Designing a minibinder against a Rhizobium ATPase

Target, an ATPase from Rhizobium: MSKTDLEVSLPSDREISMARSFDAPREMIFKAYTTPELLKRWLVPFDSELGVCEIDLRVDGKLRLVWRMEGQPDLGLTSIFKEIVPPERLVATEIFDGGAESLSTLTFEERGGRTVMTNTIFYDSRETRDFVLKTGMSAGVSDAYDKLETLLATMPAA

Starting minibinder: MTLEEAEKAWDELIEYVEEYKRKKGEDDLEEVKEKIREALSKLQRGFSGLSPFVYYYIRKQLR

The predicted pose of the binder on its target:
Amino acid sequence: MSKTDLEVSLPSDREISMARSFDAPREMIFKAYTTPELLKRWLVPFDSELGVCEIDLRVDGKLRLVWRMEGQPDLGLTSIFKEIVPPERLVATEIFDGGAESLSTLTFEERGGRTVMTNTIFYDSRETRDFVLKTGMSAGVSDAYDKLETLLATMPAA
Amino acid sequence: MTLEEAEKAWDELIEYVEEYKRKKGEDDLEEVKEKIREALSKLQRGFSGLSPFVYYYIRKQLR
């Protein structure tokens, strides 16, 4: 897999795993994920923007995101942190407004001066997982990760 | 919203998106765009699998 390609895999019948390599130390990527002012710059797929971005970075703390696009209803996500192991691991529930709960396990592993960031999402059923896969979510994730790569190139080295 | 309802709604949404593409340049395009907006809003509110990564991808197809 090239450094710019998102690798999608299915570790079990209820999971989707998405991995990508970045040219940055894991401390920088962890910071970009956990600092609201940074997260607003990259976790904005396509032409969306974050109107709410609040992070209480502690176990049982809440992450609250609200995306906006002109002329459309806001879209919200609430996550509750279950594990925080800086700079290598974040585990949180994810509940989109009106939706069912999933669990995100995010890891950052340094390999040869680069970092592989892997997000493995555990769904409430195989059927939910299959539907999400059918929808092509990976295209939006790839777009956001391209923005993350651009952001990382502008940050001071950790 | 049940998963079965979400899958049916997704299939209908994709059919409207394909209708939009066939009709691009015609006078009645606003009606199809409104159907798409309504379908997306319903799915967005009813199913966790429609994260912003999917929702905004579909809207990009309409530009």

Every structure and binding effect described here is computed, and none comes from a measurement.

1. Variant E7W/R37E/P52I/F53I, scored against the target: a large predicted loss in affinity. In the starting design, binder helix 3 sets Pro52 against target Trp67, Leu75 and Phe96, and Phe53 against target Leu43, Pro45, Gly140 and Val141. Binder Glu7 (helix 1) lies on target Phe131, while Arg37 (helix 2) only grazes target Gln72. The variant cannot be placed reliably. Branched isoleucines may fit these hydrophobic sites poorly, but the four mutations cannot be separated.

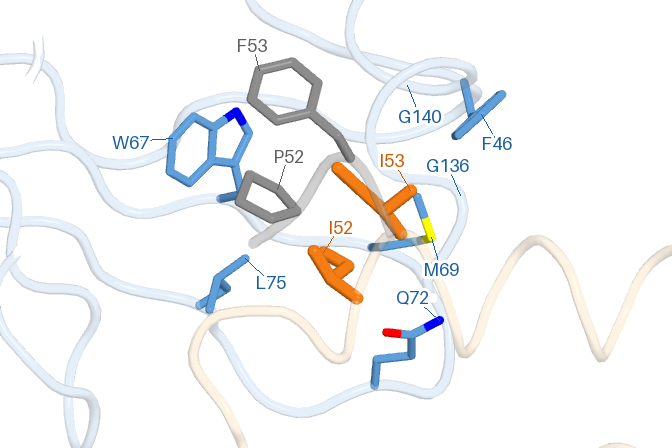
Binder mutations F53I and P52I near target Phe46, Trp67, Leu75 and Gly140, with old side chains gray, new ones orange and target residues blue. Here and below, any dashes link polar atoms that lie close in one sampled model; some don't hold up in repeat predictions, and the text doesn't count them.

2. Applied to the running best, still the starting design, E7G/F53L is predicted to disfavor binding strongly. No trustworthy complex emerges. Leucine keeps binder position 53 hydrophobic but lacks the flat ring that lay against target Gly140 and Val141. Glycine at binder position 7 removes the side chain touching target Phe131 and may also loosen helix 1.

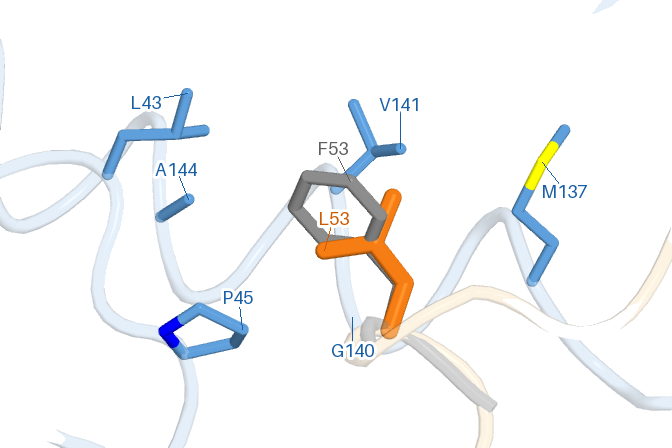
F53L among target Leu43, Pro45, Met137, Gly140 and Val141.

3. For the S41L/P52W variant, the predicted affinity declines sharply. Binder Ser41, in helix 2, only brushes target Pro73, whereas binder Pro52 is bordered by target Trp67, Leu75 and Phe96. The model finds no convincing pose, so crowding by the much larger tryptophan is a plausible but unproven cause.

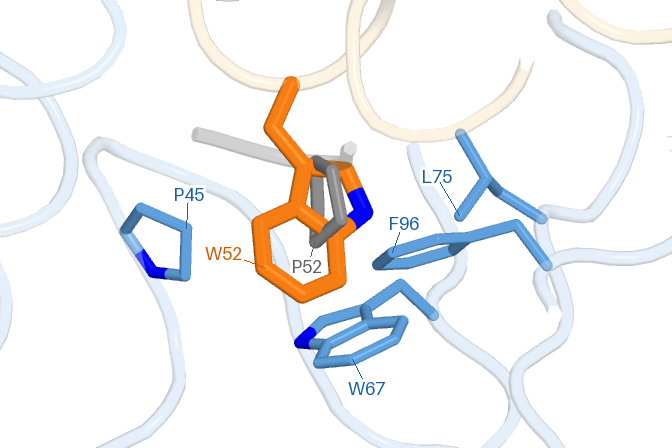
P52W, laid onto the earlier design's pose, beside target Pro45, Trp67, Leu75 and Phe96.

4. The thing to know about Y55M/Y57S is that it leaves the predicted interaction with the target about the same. In binder helix 3, Met55 keeps the tyrosine's contact with target Leu75 but loses Met69, and Ser57 keeps target Phe46 but loses Ala139. Binder Pro52 picks up target Pro45. Neither tyrosine ring seems essential here, and the running best stands.

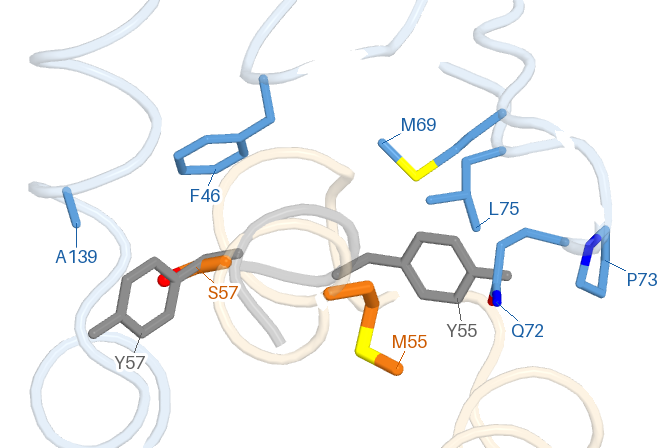
Y55M and Y57S with target Phe46, Met69, Leu75 and Ala139.

5. Variant L3M/Y55R, scored against the target: a predicted loss in affinity. Binder Leu3, in helix 1, originally rests on target Glu127 and Phe131, and binder Tyr55 on target Met69 and Leu75. The variant's placement is uncertain. A charged arginine may suit that greasy patch less well than tyrosine or methionine, though L3M could also contribute.

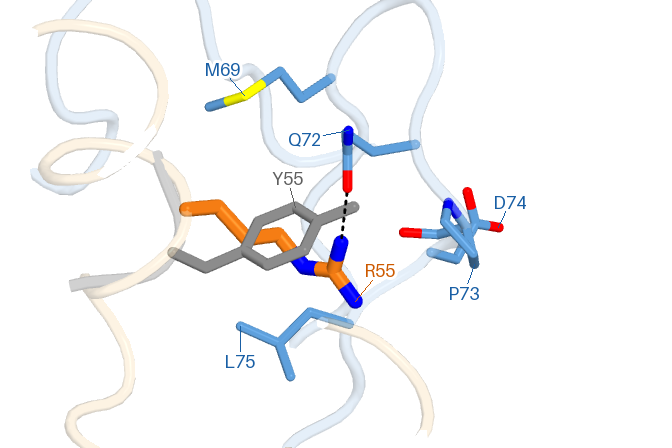
Y55R near target Met69, Gln72, Pro73, Asp74 and Leu75.

6. Applied to the running best, P52A/Y56L disfavors binding in the prediction. Both mutations shrink helix 3 side chains that meet target Trp67, and binder Tyr56 also touches target Phe46, Ser48 and Met69. With no dependable structure for the variant, the contacts cannot explain the decline. The result applies to this pair in these surroundings.

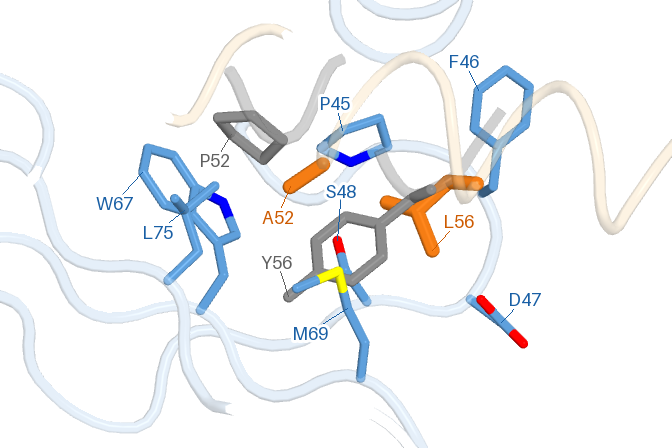
Y56L and P52A beside target Phe46, Ser48, Trp67, Met69 and Leu75.

7. For the V54T/R59F variant, the predicted affinity holds steady. In binder helix 3, Thr54 adds a hydrogen bond to target Thr135 but gives up valine's contact with Met137. Binder Phe59 still lies on target Gln72, without arginine's hydrogen bond to it or contact with Met69, and binder Tyr55 gains target Pro73. Gains and losses may cancel, and neither mutation is kept.

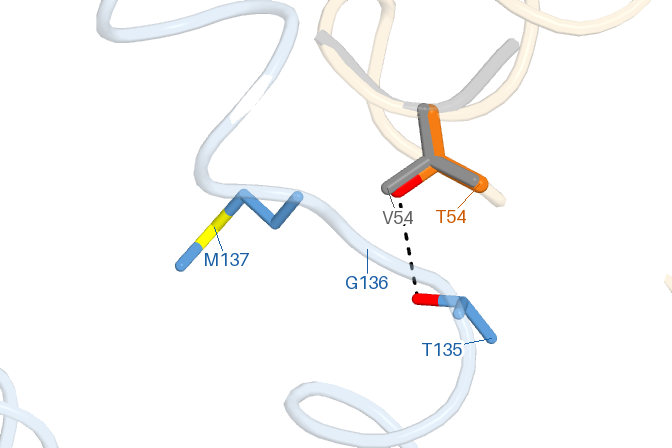
V54T next to target Thr135, Gly136 and Met137.

8. The thing to know about A6R/F53Q is that it greatly weakens the predicted interaction with the target. The binding mode is unresolved. Glutamine brings a polar amide to binder Phe53's hydrophobic site, while a long, charged arginine replaces binder Ala6 against target Phe131. All three replacements of Phe53 so far accompany large losses, which suggests that the ring matters, although none is tested alone.

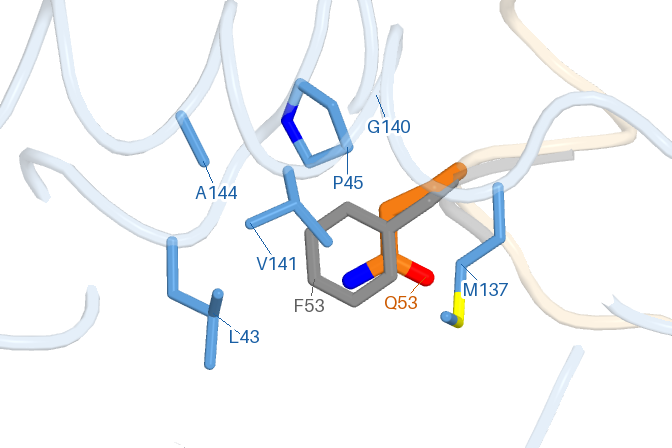
F53Q among target Leu43, Pro45, Met137, Gly140 and Val141.

9. Variant S48F/R63Y, scored against the target: essentially no change in predicted affinity. In the loop before helix 3, binder Ser48 touches target Gly99, whereas phenylalanine reaches target Thr128 and Phe131. At the binder's C-terminus, tyrosine gives up Arg63's salt bridge to target Asp47 and finds no lasting partner. Either the bridge is worth little or the new packing offsets it. The starting design remains the running best.

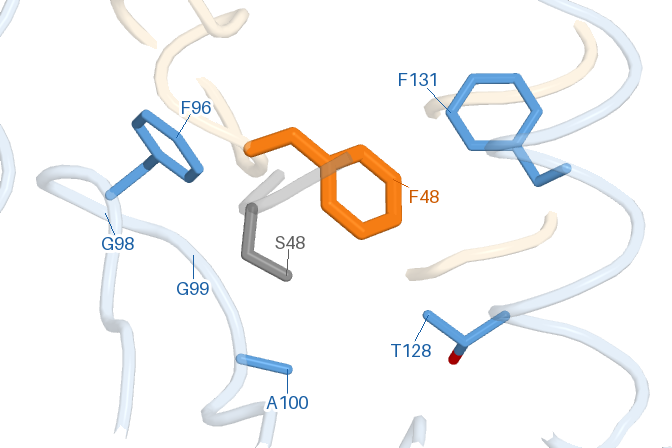
S48F near target Gly99, Ala100, Thr128 and Phe131.

10. Applied to the running best, P52A/V54A/Y56L/R59Y strongly favors predicted binding, and all four mutations carry forward. Binder Ala52 retains target Trp67, Leu75 and Phe96, and Ala54 retains target Thr135 and Met137. Binder Leu56 keeps the tyrosine's partners and adds target Pro45 and Leu75. Binder Tyr59 stays on target Met69 and Gln72, adds Leu75, and hydrogen bonds to the Pro73 backbone instead of Gln72. In the preceding loop, binder Leu50 gains target Val132 and Thr135, and binder Ser51 gains target Met137. Smaller side chains may let helix 3 settle more closely. Because P52A/Y56L alone scores worse in variant 6, adding V54A, R59Y or both makes the difference: a mutation's value can depend on its neighbors.

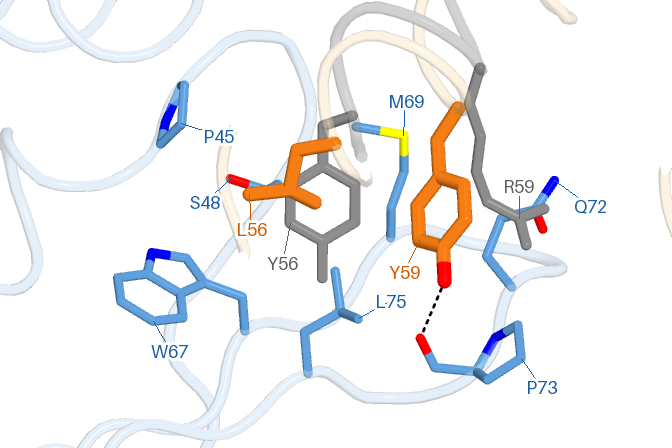
Y56L and R59Y with target Pro45, Trp67, Met69, Gln72, Pro73 and Leu75.

11. For the L3V/A6T/L50F/Y55A variant, the predicted affinity falls steeply. Binder Leu50 fits against target Phe131, Val132 and Thr135, but phenylalanine only skims Phe96 and Phe131. Binder Val3 and Glu7 lose target Phe131, though Thr6 keeps it, and binder Ala55 still reaches target Leu75. Binder Ala54 loses target Met137, and Tyr59 loses its backbone hydrogen bond. New contacts from binder Phe47 to target Thr128 and binder Ser48 to target Asp124 apparently cannot make up for this widespread loosening.

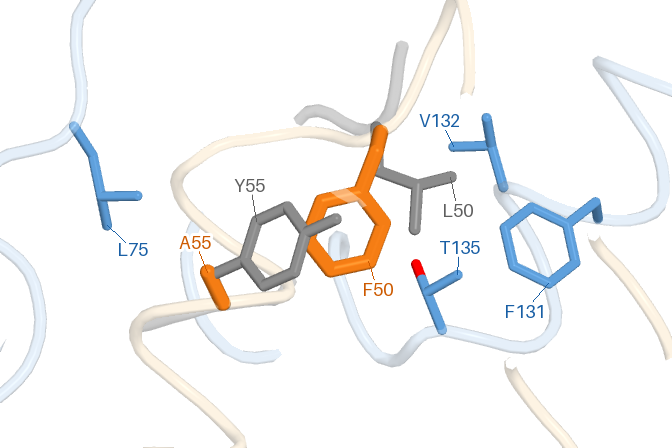
L50F and Y55A with target Leu75, Phe131, Val132 and Thr135.

12. The thing to know about L3V/W10F is that it weakens the modelled interaction with the target. In binder helix 1, Phe10 keeps tryptophan's contacts with target Phe131 and Thr135, but the shorter Val3 again touches only target Glu127. Binder Glu7 gains a salt bridge to target Lys134, while the Ala54 contact and Tyr59 hydrogen bond disappear as in variant 11. The shared L3V is a reasonable suspect, without being isolated.

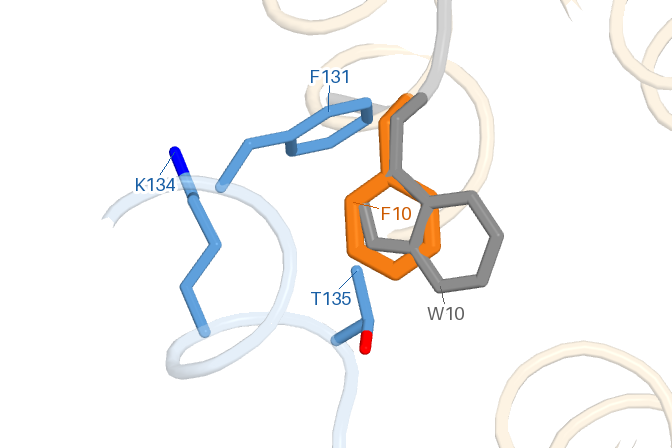
W10F against target Phe131, Lys134 and Thr135.

13. Variant S51V/R63H, scored against the target: a large drop in predicted affinity. In the running best, binder Ser51 sits against target Phe96 and Met137 just before helix 3, and binder Arg63 pairs with target Asp47. The variant has no reliable pose. Since variant 9 tolerates losing the salt bridge, suspicion leans toward valine, which may crowd the site or distort the start of the helix.

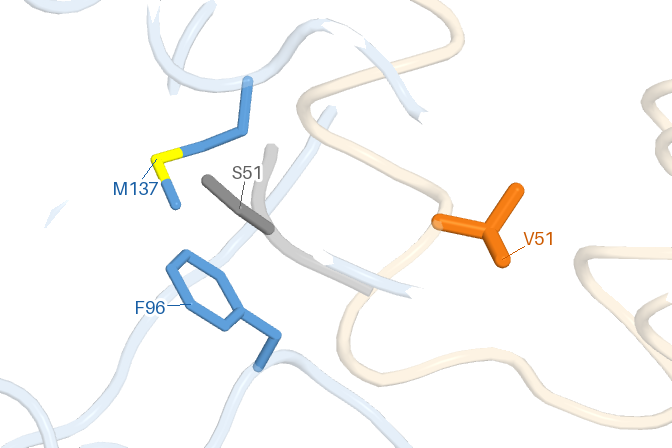
S51V, laid onto the earlier design's pose, beside target Phe96 and Met137.

14. Applied to the running best, A39L/Y57L favors binding in the model and becomes the new running best. Binder position 39, in helix 2, has no persistent target contact before or after. Binder Leu57 touches the same target residues as tyrosine: Phe46, Gly136 and Ala139. Binder Ser48 gains hydrogen bonds to the backbone of target Gly98 and Ala100, while binder Ala54 loses target Met137. The mutated residues' own contacts do not explain the gain; a subtle reseating of the binder might.

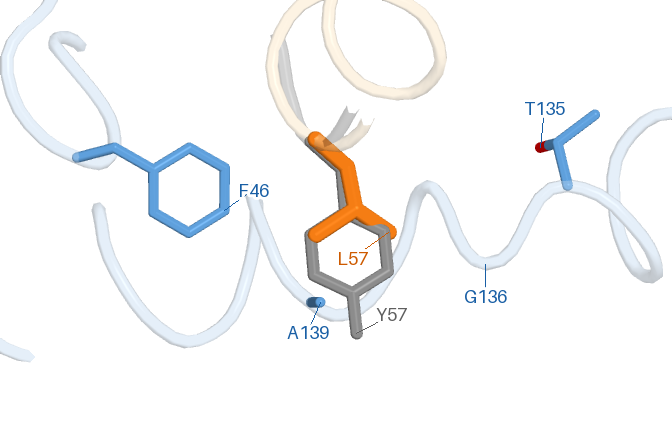
Y57L beside target Phe46, Thr135, Gly136 and Ala139.

15. For the K60R/R63D variant, the computed affinity stays about level. At the end of binder helix 3, Arg60 lies on target Phe46 as lysine does. Binder Asp63 cannot pair with the like-charged target Asp47 and makes no sustained contact. Tolerance of even a charge reversal suggests that the terminal salt bridge contributes little. The running best is unchanged.

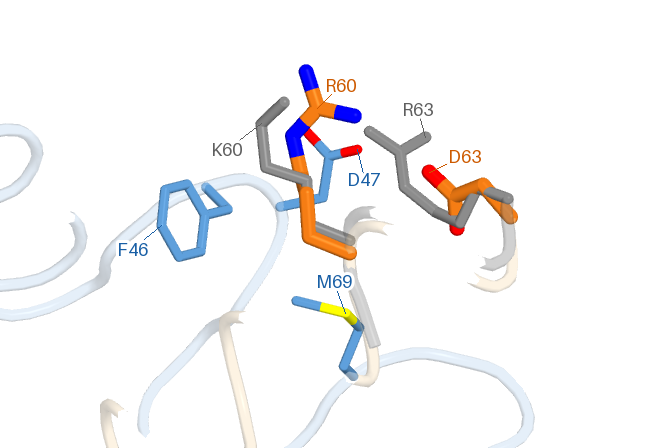
K60R and R63D near target Phe46, Asp47 and Met69.

16. The thing to know about L56I/R63M is that it greatly weakens the predicted interaction. Binder Ile56 keeps target Phe46, Ser48, Trp67 and Leu75 but loses Pro45, and binder Met63 leaves target Asp47. Binder Ser48 loses its hold on target Gly98 through Ala100, while binder Ser41 and Gln44 gain hydrogen bonds to target Gln72, and Ser41 also meets Pro73. Given the earlier tolerance at position 63, the likelier cause is isoleucine, whose branch next to the backbone may alter how helix 3 sits.

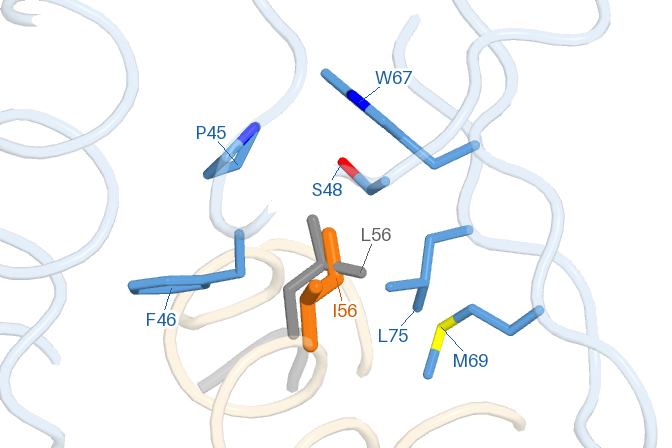
L56I among target Pro45, Phe46, Ser48, Trp67, Met69 and Leu75.

17. Variant L56K/L57F, scored against the target: a large loss in modelled affinity. The binder shifts position. Its Lys56 trades leucine's largely hydrophobic site for a salt bridge to target Asp47 and a hydrogen bond to the target Glu70 backbone. Binder Phe57 keeps none of leucine's contacts, and binder Ser48 again leaves the target's Gly98 loop, although binder Trp10 gains target Lys134. The new polar bonds seem a poor exchange for the lost packing.

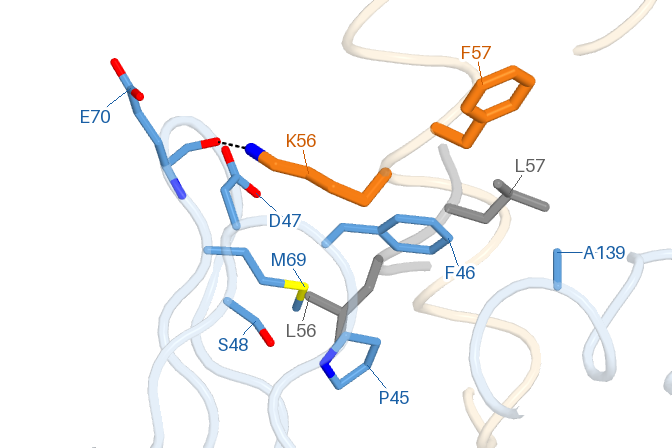
L56K and L57F near target Pro45, Phe46, Asp47, Glu70 and Ala139.

18. Applied to the running best, S48G/G49H is predicted to favor binding, and both mutations are kept. Binder Gly48 gives up serine's hydrogen bonds and only brushes the target's Gly98 loop. Binder position 49, where glycine hardly reaches target Thr128 and Val132, now has a histidine that rests on target Ala100 and Thr128 and hydrogen bonds to Asp124. The ring may be the better anchor, with glycine giving it room to turn. The serine's bonds are evidently replaceable, so their loss need not explain variants 16 and 17.

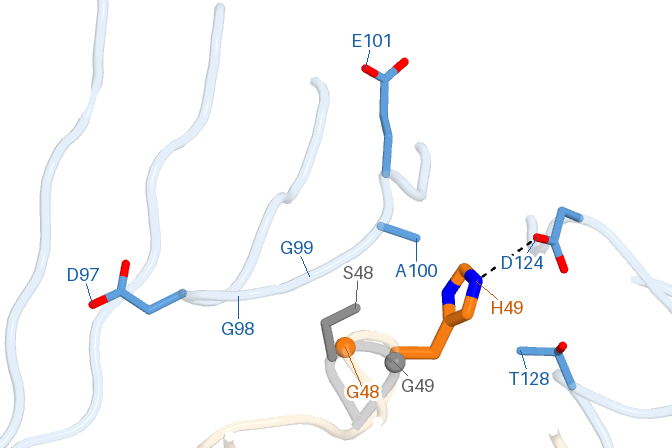
S48G and G49H with target Gly98, Gly99, Ala100, Asp124 and Thr128.

19. For the R37F/K60H variant, the predicted affinity declines. Binder Phe37 reaches target Gln72, where arginine has no stable contact, and binder His60 stays on target Phe46. Binder Tyr55 gains target Met69 and a hydrogen bond to Gln72, and binder Tyr59 bonds to the target Glu70 backbone. However, binder Leu50 loses target Phe131 and Val132, and binder Leu56 loses target Phe46. As in variant 16, gains near target Gln72 seem to come at the expense of more valuable packing.

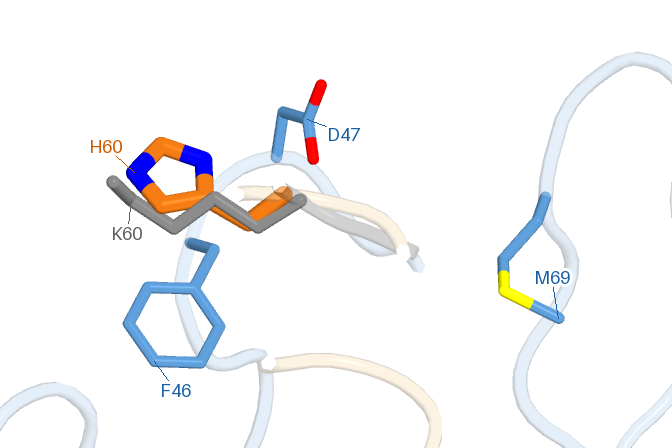
K60H near target Phe46, Asp47 and Met69.

The best design overall is variant 18, which carries A39L/S48G/G49H/P52A/V54A/Y56L/Y57L/R59Y. Its predicted binding is far better than that of the starting design, and its interface is modelled with confidence.

Final minibinder: MTLEEAEKAWDELIEYVEEYKRKKGEDDLEEVKEKIRELLSKLQRGFGHLSAFAYLLIYKQLR

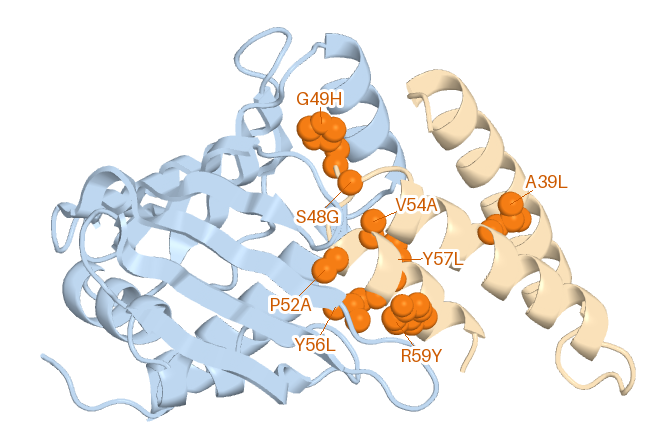
The whole final complex, with the target pale blue, the binder pale orange and side chains that differ from the start as orange spheres.

The predictions favor a closely fitted, mostly hydrophobic interface centered on binder helix 3, with the caution that every mutation is tested in company. They favor phenylalanine at binder position 53, against target Leu43, Pro45, Trp67, Met137, Gly140 and Val141, and leucine at 56, against target Pro45, Phe46, Trp67, Met69 and Leu75. That leucine does well in combination with small alanines at 52 and 54 and a tyrosine at 59 that bonds to the target Pro73 backbone. Leucine suits binder position 57, beside target Phe46 and Ala139, and an uncharged, fairly large side chain suits 55, beside target Leu75.

Target Phe131 is the other focus, covered by binder Leu3, Ala6, Glu7, Trp10, Phe47 and Leu50. In the binder loop, the models favor a small serine at 51 and the Gly48 and His49 pair, which reaches target Asp124. Binder positions 60 and 63 appear more forgiving.

The predictions argue against replacing binder Phe53, adding bulk at 50 through 52, shortening Leu3, placing a positive charge at 55 or 56, or using isoleucine at 56. Above all, they disfavor buying peripheral hydrogen bonds or salt bridges at the cost of the central hydrophobic packing.